# Nanobody mutations against chloramphenicol O-acetyltransferase

Target, chloramphenicol O-acetyltransferase from Alteromonadales: MKKIELSSWHRKEHFEFYTSFKQPFFNVCGTVDVTKPLNYCKENQLSFFICSLFLLGYTANQIEPFRLRINNNEVDIHDELEISCTVLNNDESFSFCEFGGCKNFDIFYQRATQQLAQVKNGYKSLTSSNNIDNKIFCSVLPWLHFTSFSHAQKQDEHDSVPRIVMGKYKKNHNEIAMPVSVEVHHALVDGLHVGQYFEKLQQNFDDFFDQ

Starting nanobody, numbered sequentially along the chain: QVQLQESGGGLVQAGGSLRLSCAASGSISRFFMSGWYRQAPGKEREFVAGITLGRSREYADSVKGRFTISRDNAKNTVYLQMNSLKPEDTAVYYCAVVDITSATTLTFGPSSLQYWGQGTQVTVSS

Every structure and binding outcome described here is a computational prediction, not a measurement.

## Trial 1: F32D and T52S

With F32D in CDR1 and T52S in CDR2, predicted binding is reduced relative to the starting design. Binder F32 rests against D106 and Q110 on a target helix, and T52 both touches and hydrogen-bonds to D106. D32 keeps no consistent contact, while S52 only grazes D106. Removing the ring and placing a carboxylate near the acidic target residue could both be costly, though neither mutation is tested alone. The starting design remains the incumbent.

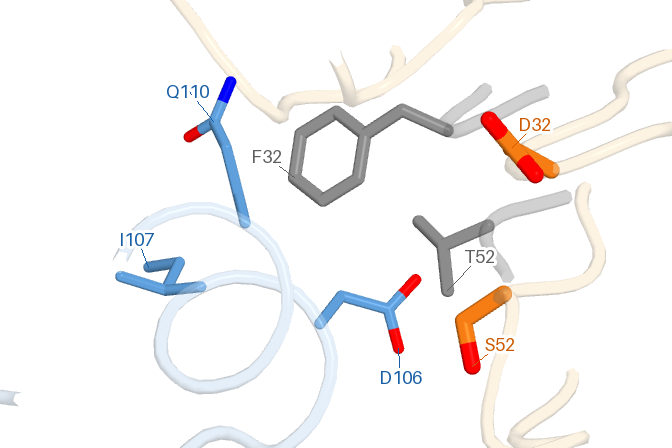
F32D and T52S near target D106, I107 and Q110, with old side chains in gray, new ones in orange and target residues in blue. The close-ups each come from a single predicted structure, whose polar contacts are dashed; some don't hold up in repeat predictions, and the text doesn't count them.

## Trial 2: L53A and G54K

The CDR2 pair L53A and G54K sharply decreases predicted affinity. In the incumbent, binder L53 lies against target L46 and Y109, and the backbones of L53 and G54 hydrogen-bond to target D106. The variant yields no reliable complex. Alanine would give up most of the hydrophobic contact, and lysine may disturb a turn that suits glycine.

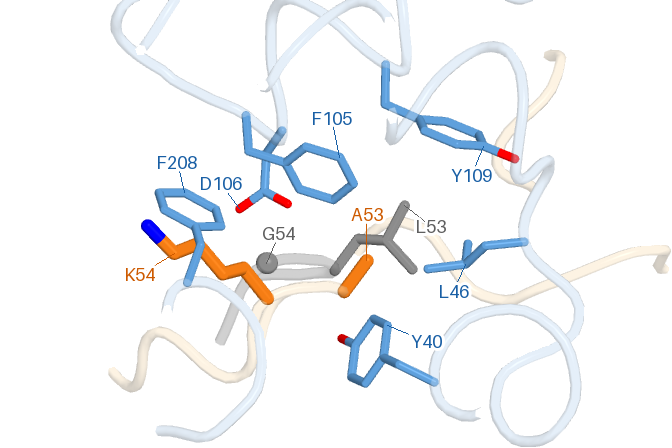
L53A and G54K with target Y40, L46, F105, D106 and Y109.

## Trial 3: G54A and T101H

Combining G54A in CDR2 with T101H in CDR3 greatly reduces predicted binding. Binder G54 offers its backbone to target D106, whereas T101 only brushes target Q114. No trustworthy binding arrangement emerges for the variant. The closer involvement of G54 makes it the likelier source of the loss, but the bulkier histidine cannot be ruled out.

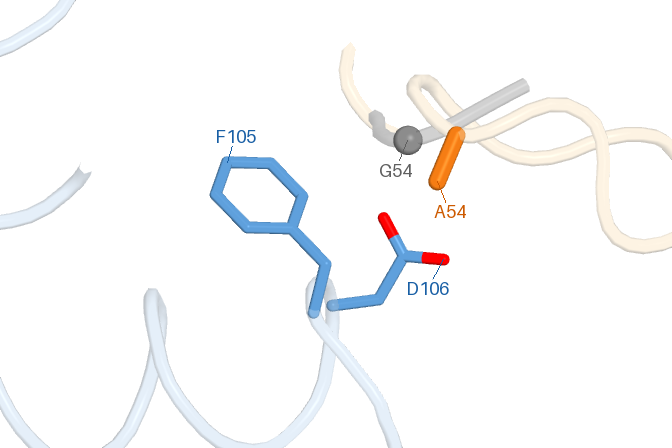
G54A beside target F105 and D106.

## Trial 4: S29D and L106G

Predicted affinity decreases steeply with S29D in CDR1 and L106G in CDR3. Binder S29 hydrogen-bonds to the backbone of target N44, and binder L106 leans on target I107. The variant cannot be placed with confidence. Aspartate cannot donate a hydrogen bond as serine does, and glycine removes a hydrophobic side chain while loosening the loop, so either could be responsible.

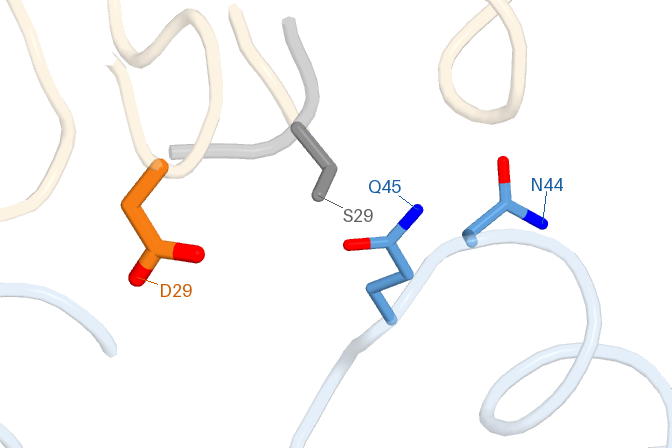
S29D near target N44 and Q45, with the variant laid onto the earlier design's pose.

## Trial 5: G54N and L106M

G54N in CDR2 and L106M in CDR3 together reduce predicted binding. Binder N54 preserves the backbone hydrogen bond to target D106 and adds contact with target F105. Binder M106 still meets target I107 and also reaches D106. Elsewhere, the hydrogen bond from binder S27 to target Q45 disappears. A side chain can evidently fit at position 54, and the local contacts do not explain the decline.

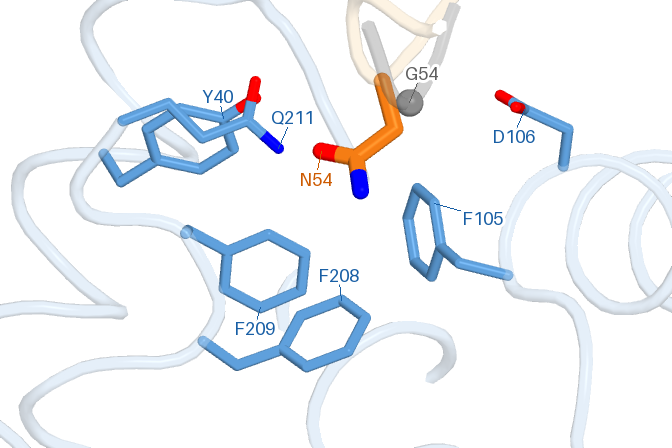
G54N among target Y40, F105, D106, F208, F209 and Q211.

## Trial 6: F32G

On its own, the CDR1 mutation F32G decreases predicted affinity. Where the phenyl ring covered target D106 and Q110, glycine hardly reaches D106, and the nanobody shifts. Binder T52 loses its hydrogen bond to D106, and binder L53 leaves target Y109 and picks up target F105. The hydrogen bond to target Q45 passes from binder S27 to S29, and binder L106 meets target N104. The ring thus appears to help hold CDR2 in position as well as making contacts itself.

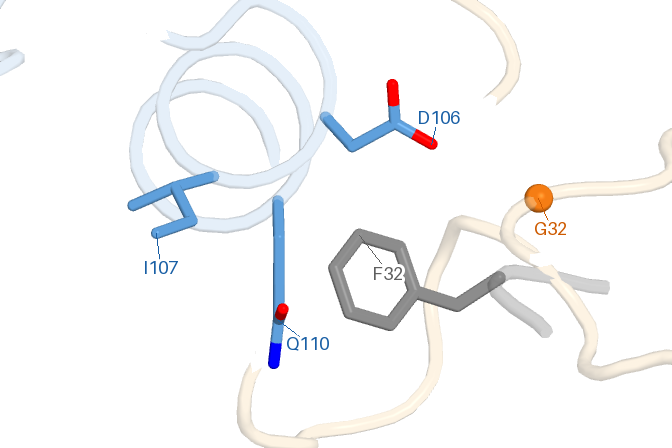
F32G opposite target D106, I107 and Q110.

## Trial 7: F32Y and T52I

When F32Y in CDR1 accompanies T52I in CDR2, predicted binding is strongly reduced. Both original residues touch target D106, but the variant has no dependable placement on the target. Isoleucine lacks the hydroxyl through which binder T52 bonds to D106, and would put a larger nonpolar group beside that charge. This is a plausible cause, although the added tyrosine hydroxyl may also fit poorly.

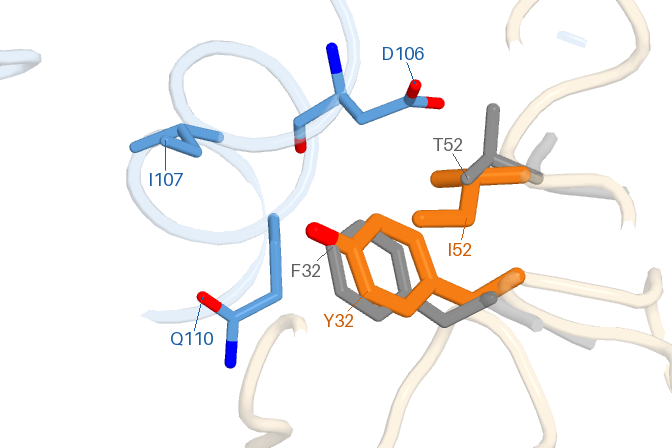
F32Y and T52I near target D106, I107 and Q110, with the variant laid onto the earlier design's pose.

## Trial 8: L106R

L106R in CDR3 brings a large decrease in predicted affinity. The binder's leucine makes a hydrophobic contact with target I107, and with arginine no convincing complex forms. A long, charged side chain seems a poor partner for isoleucine, even with the target's acidic D106 next door.

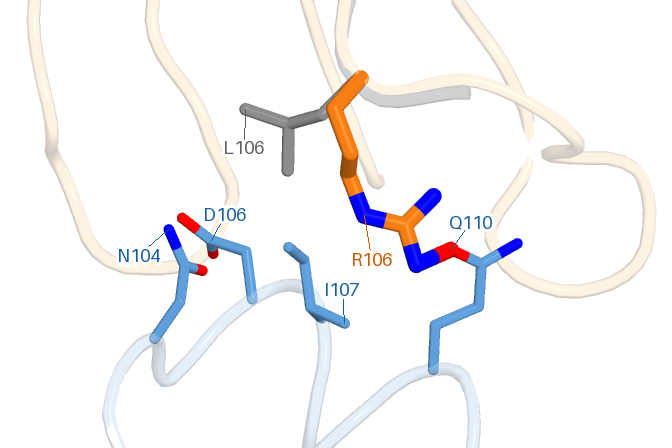
L106R with target N104, D106, I107 and Q110.

## Trial 9: F31I

Predicted binding is improved by F31I in CDR1. Neither phenylalanine nor isoleucine holds a lasting contact with the target here. Around it, binder R30 gains a hydrogen bond to the backbone of target Q45, and framework residue N73 gains one to the backbone of target N44. The bond from binder S27 to Q45 is lost, so that bond looks dispensable. The benefit is probably indirect, perhaps through the way CDR1 settles. This variant becomes the incumbent.

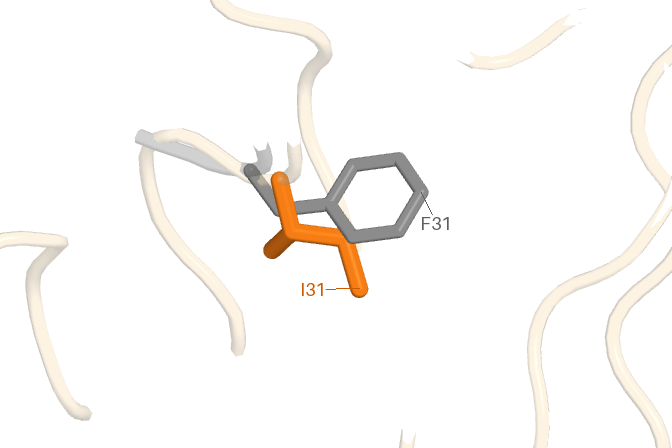
F31I, with no target residue close enough to be drawn.

## Trial 10: F32Y and T52I

Applied to the incumbent carrying I31, F32Y and T52I again decrease predicted affinity by a wide margin. The contacts of binder F32 with target D106 and Q110, and the hydrogen bond from T52 to D106, give way to an uncertain complex. The repeat strengthens the case against this pair without separating its members.

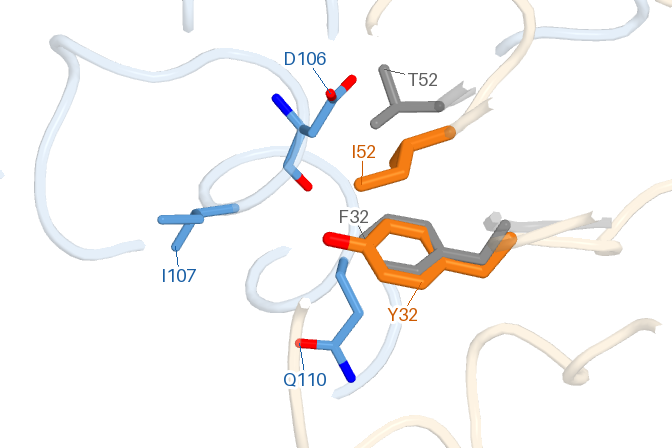
F32Y and T52I beside target D106, I107 and Q110.

## Trial 11: L106R

In the I31 background, L106R reduces predicted binding, though less severely than in trial 8. Binder L106 lies against both target D106 and I107, while arginine only skims I107 and forms no salt bridge with D106. The backbone hydrogen bond to target Q110 moves from binder A103 to S102, and binder N73 loses its bond to the target N44 backbone. Both arginine trials suggest that close nonpolar contact matters more here than a complementary charge.

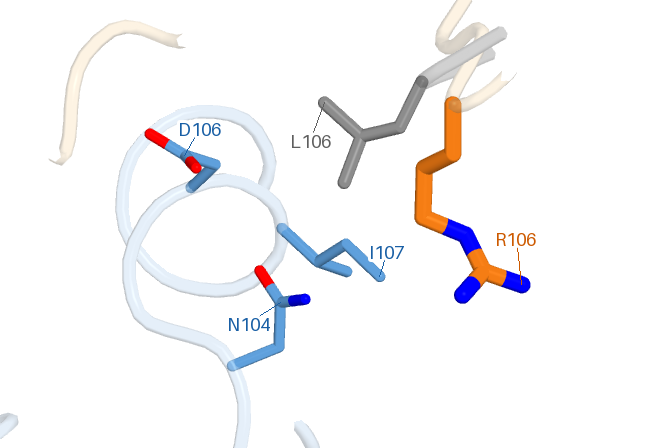
L106R near target N104, D106 and I107.

## Trial 12: R30Q and I100L

With R30Q in CDR1 and I100L in CDR3, predicted affinity increases. Binder Q30 retains the hydrogen bond to the backbone of target Q45, without arginine's additional contact with that residue. Binder L100 sits against target Y109, Q110 and T113, just as isoleucine did. The bond evidently needs no positive charge, and the helix accepts either isomer, but these similar contacts do not reveal the source of the gain. Both mutations enter the incumbent.

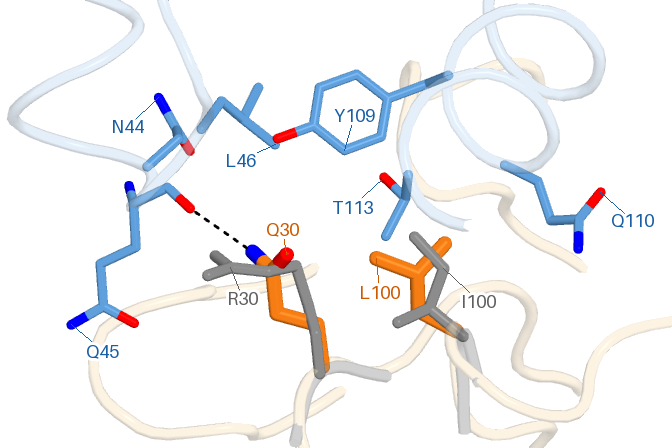
R30Q and I100L with target N44, Q45, L46, Y109, Q110 and T113.

## Trial 13: L100E and L106V

The CDR3 mutations L100E and L106V leave predicted binding greatly reduced. In the incumbent, binder L100 covers target Y109, Q110 and T113, and binder L106 meets target D106 and I107. The variant has no credible binding mode. Glutamate would press a charge against a surface that accepts hydrocarbon side chains, and valine may be too short to replace leucine.

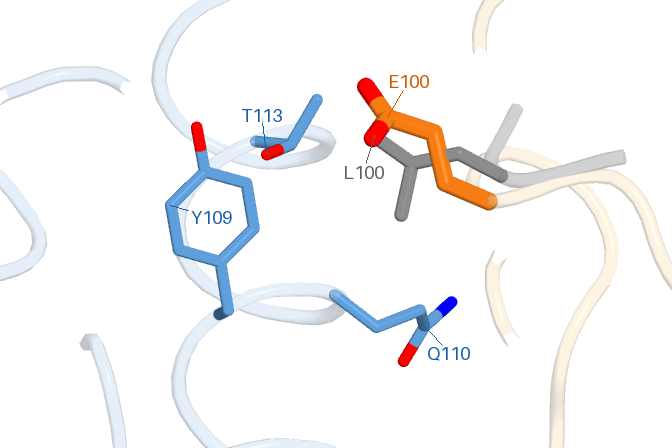
L100E facing target Y109, Q110 and T113.

## Trial 14: L53K and R57Y

A large decrease in predicted affinity follows L53K and R57Y, both in CDR2. Binder L53 nestles against target L46 and Y109, whereas R57 has only a glancing contact with target Q211. The variant's position on the target is unresolved. Putting lysine's charge into a hydrophobic site is the more obvious liability, though the tyrosine may contribute.

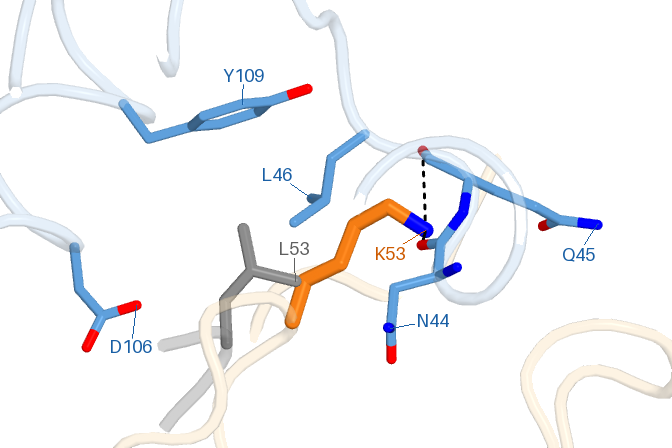
L53K among target N44, Q45, L46, D106 and Y109.

## Trial 15: R55S and L100V

Pairing R55S in CDR2 with L100V in CDR3 sharply reduces predicted binding. Binder R55 hydrogen-bonds to target N44 and lies along target Q211, but serine does neither and only brushes target Y40. Binder V100 keeps target Q110 while losing Y109 and T113. Both replacements appear too short for the original contacts, and their shares of the loss are unknown.

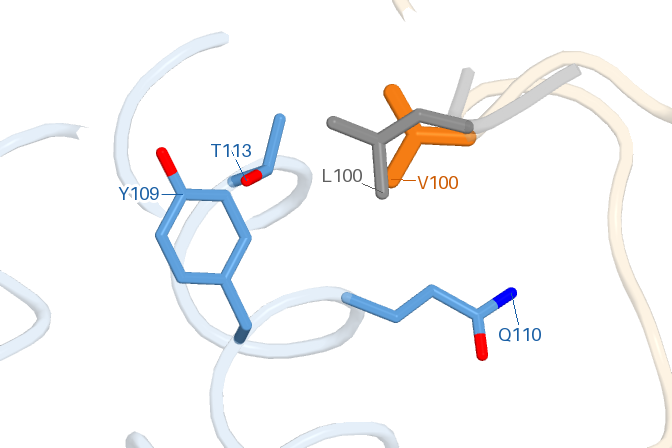
L100V beside target Y109, Q110 and T113.

## Trial 16: F32W, S56T, R57L and L100I

Together, F32W in CDR1, S56T and R57L in CDR2, and L100I in CDR3 increase predicted affinity. Binder W32 keeps the ring contacts with target D106 and Q110 and adds a hydrogen bond to the D106 backbone, which the indole NH can donate and phenylalanine cannot. Binder T56, like serine, is only marginally in contact with D106, and L57 gives up arginine's faint contact with target Q211. The restored I100 meets target Y109, Q110 and T113 as leucine did. Tryptophan offers the clearest explanation, but its effect is not isolated. All four mutations are kept.

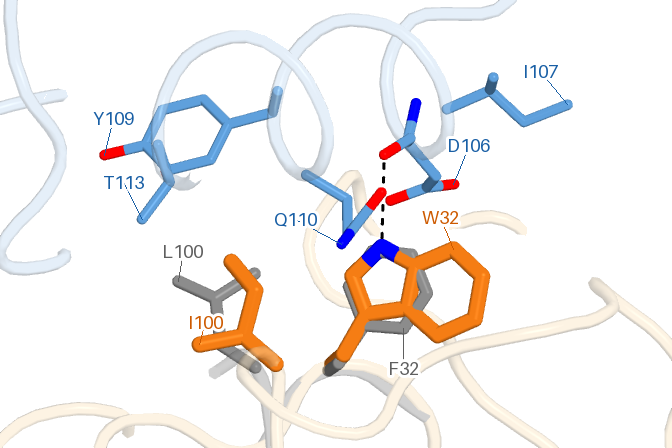
F32W and L100I with target D106, I107, Y109, Q110 and T113.

## Final design

The trial 16 variant is the best overall, with a confidently modelled interface and greatly improved predicted binding relative to the start. It carries R30Q, F31I, F32W, S56T and R57L.

Final sequence: QVQLQESGGGLVQAGGSLRLSCAASGSISQIWMSGWYRQAPGKEREFVAGITLGRTLEYADSVKGRFTISRDNAKNTVYLQMNSLKPEDTAVYYCAVVDITSATTLTFGPSSLQYWGQGTQVTVSS

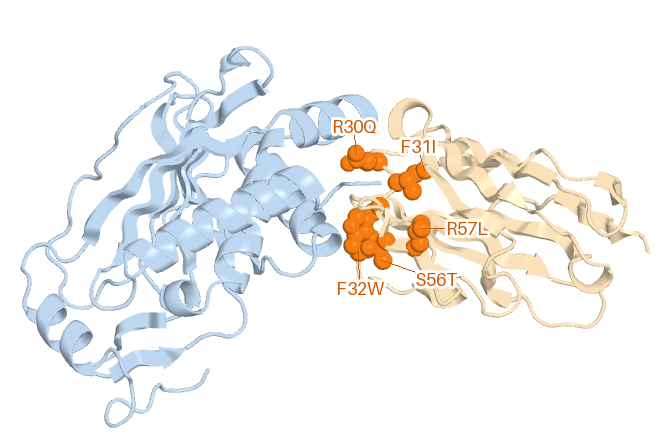
The whole final complex, with the target in pale blue, the binder in pale orange and side chains that differ from the start as orange spheres.

## What the target wants from a binder

The predictions favor a binder organized around target D106. Binder T52 and the backbones of L53 and G54 hydrogen-bond to it, while a large ring at position 32, tryptophan in the best design, spans D106 and Q110.

Hydrophobic side chains of sufficient length surround this polar center. The favored choices are leucine at binder position 53 for target L46 and Y109, isoleucine or leucine at 100 for target Y109, Q110 and T113, and leucine at 106 near target D106 and I107. Binder A103 adds contact with Q110.

At the polar edge, binder Q30 bonds to the target Q45 backbone, N73 to the N44 backbone, and the long R55 to Y40 and N44. Away from direct contact, isoleucine is preferred over phenylalanine at binder position 31.

Single mutations argue against glycine at binder position 32 and arginine at 106. With less certainty, because the evidence comes from paired mutations, the predictions also disfavor replacing T52 or G54, placing aspartate at 29 or 32, and shortening 53, 55, 100 or 106. The same caution applies to introducing a charge at 53 or 100.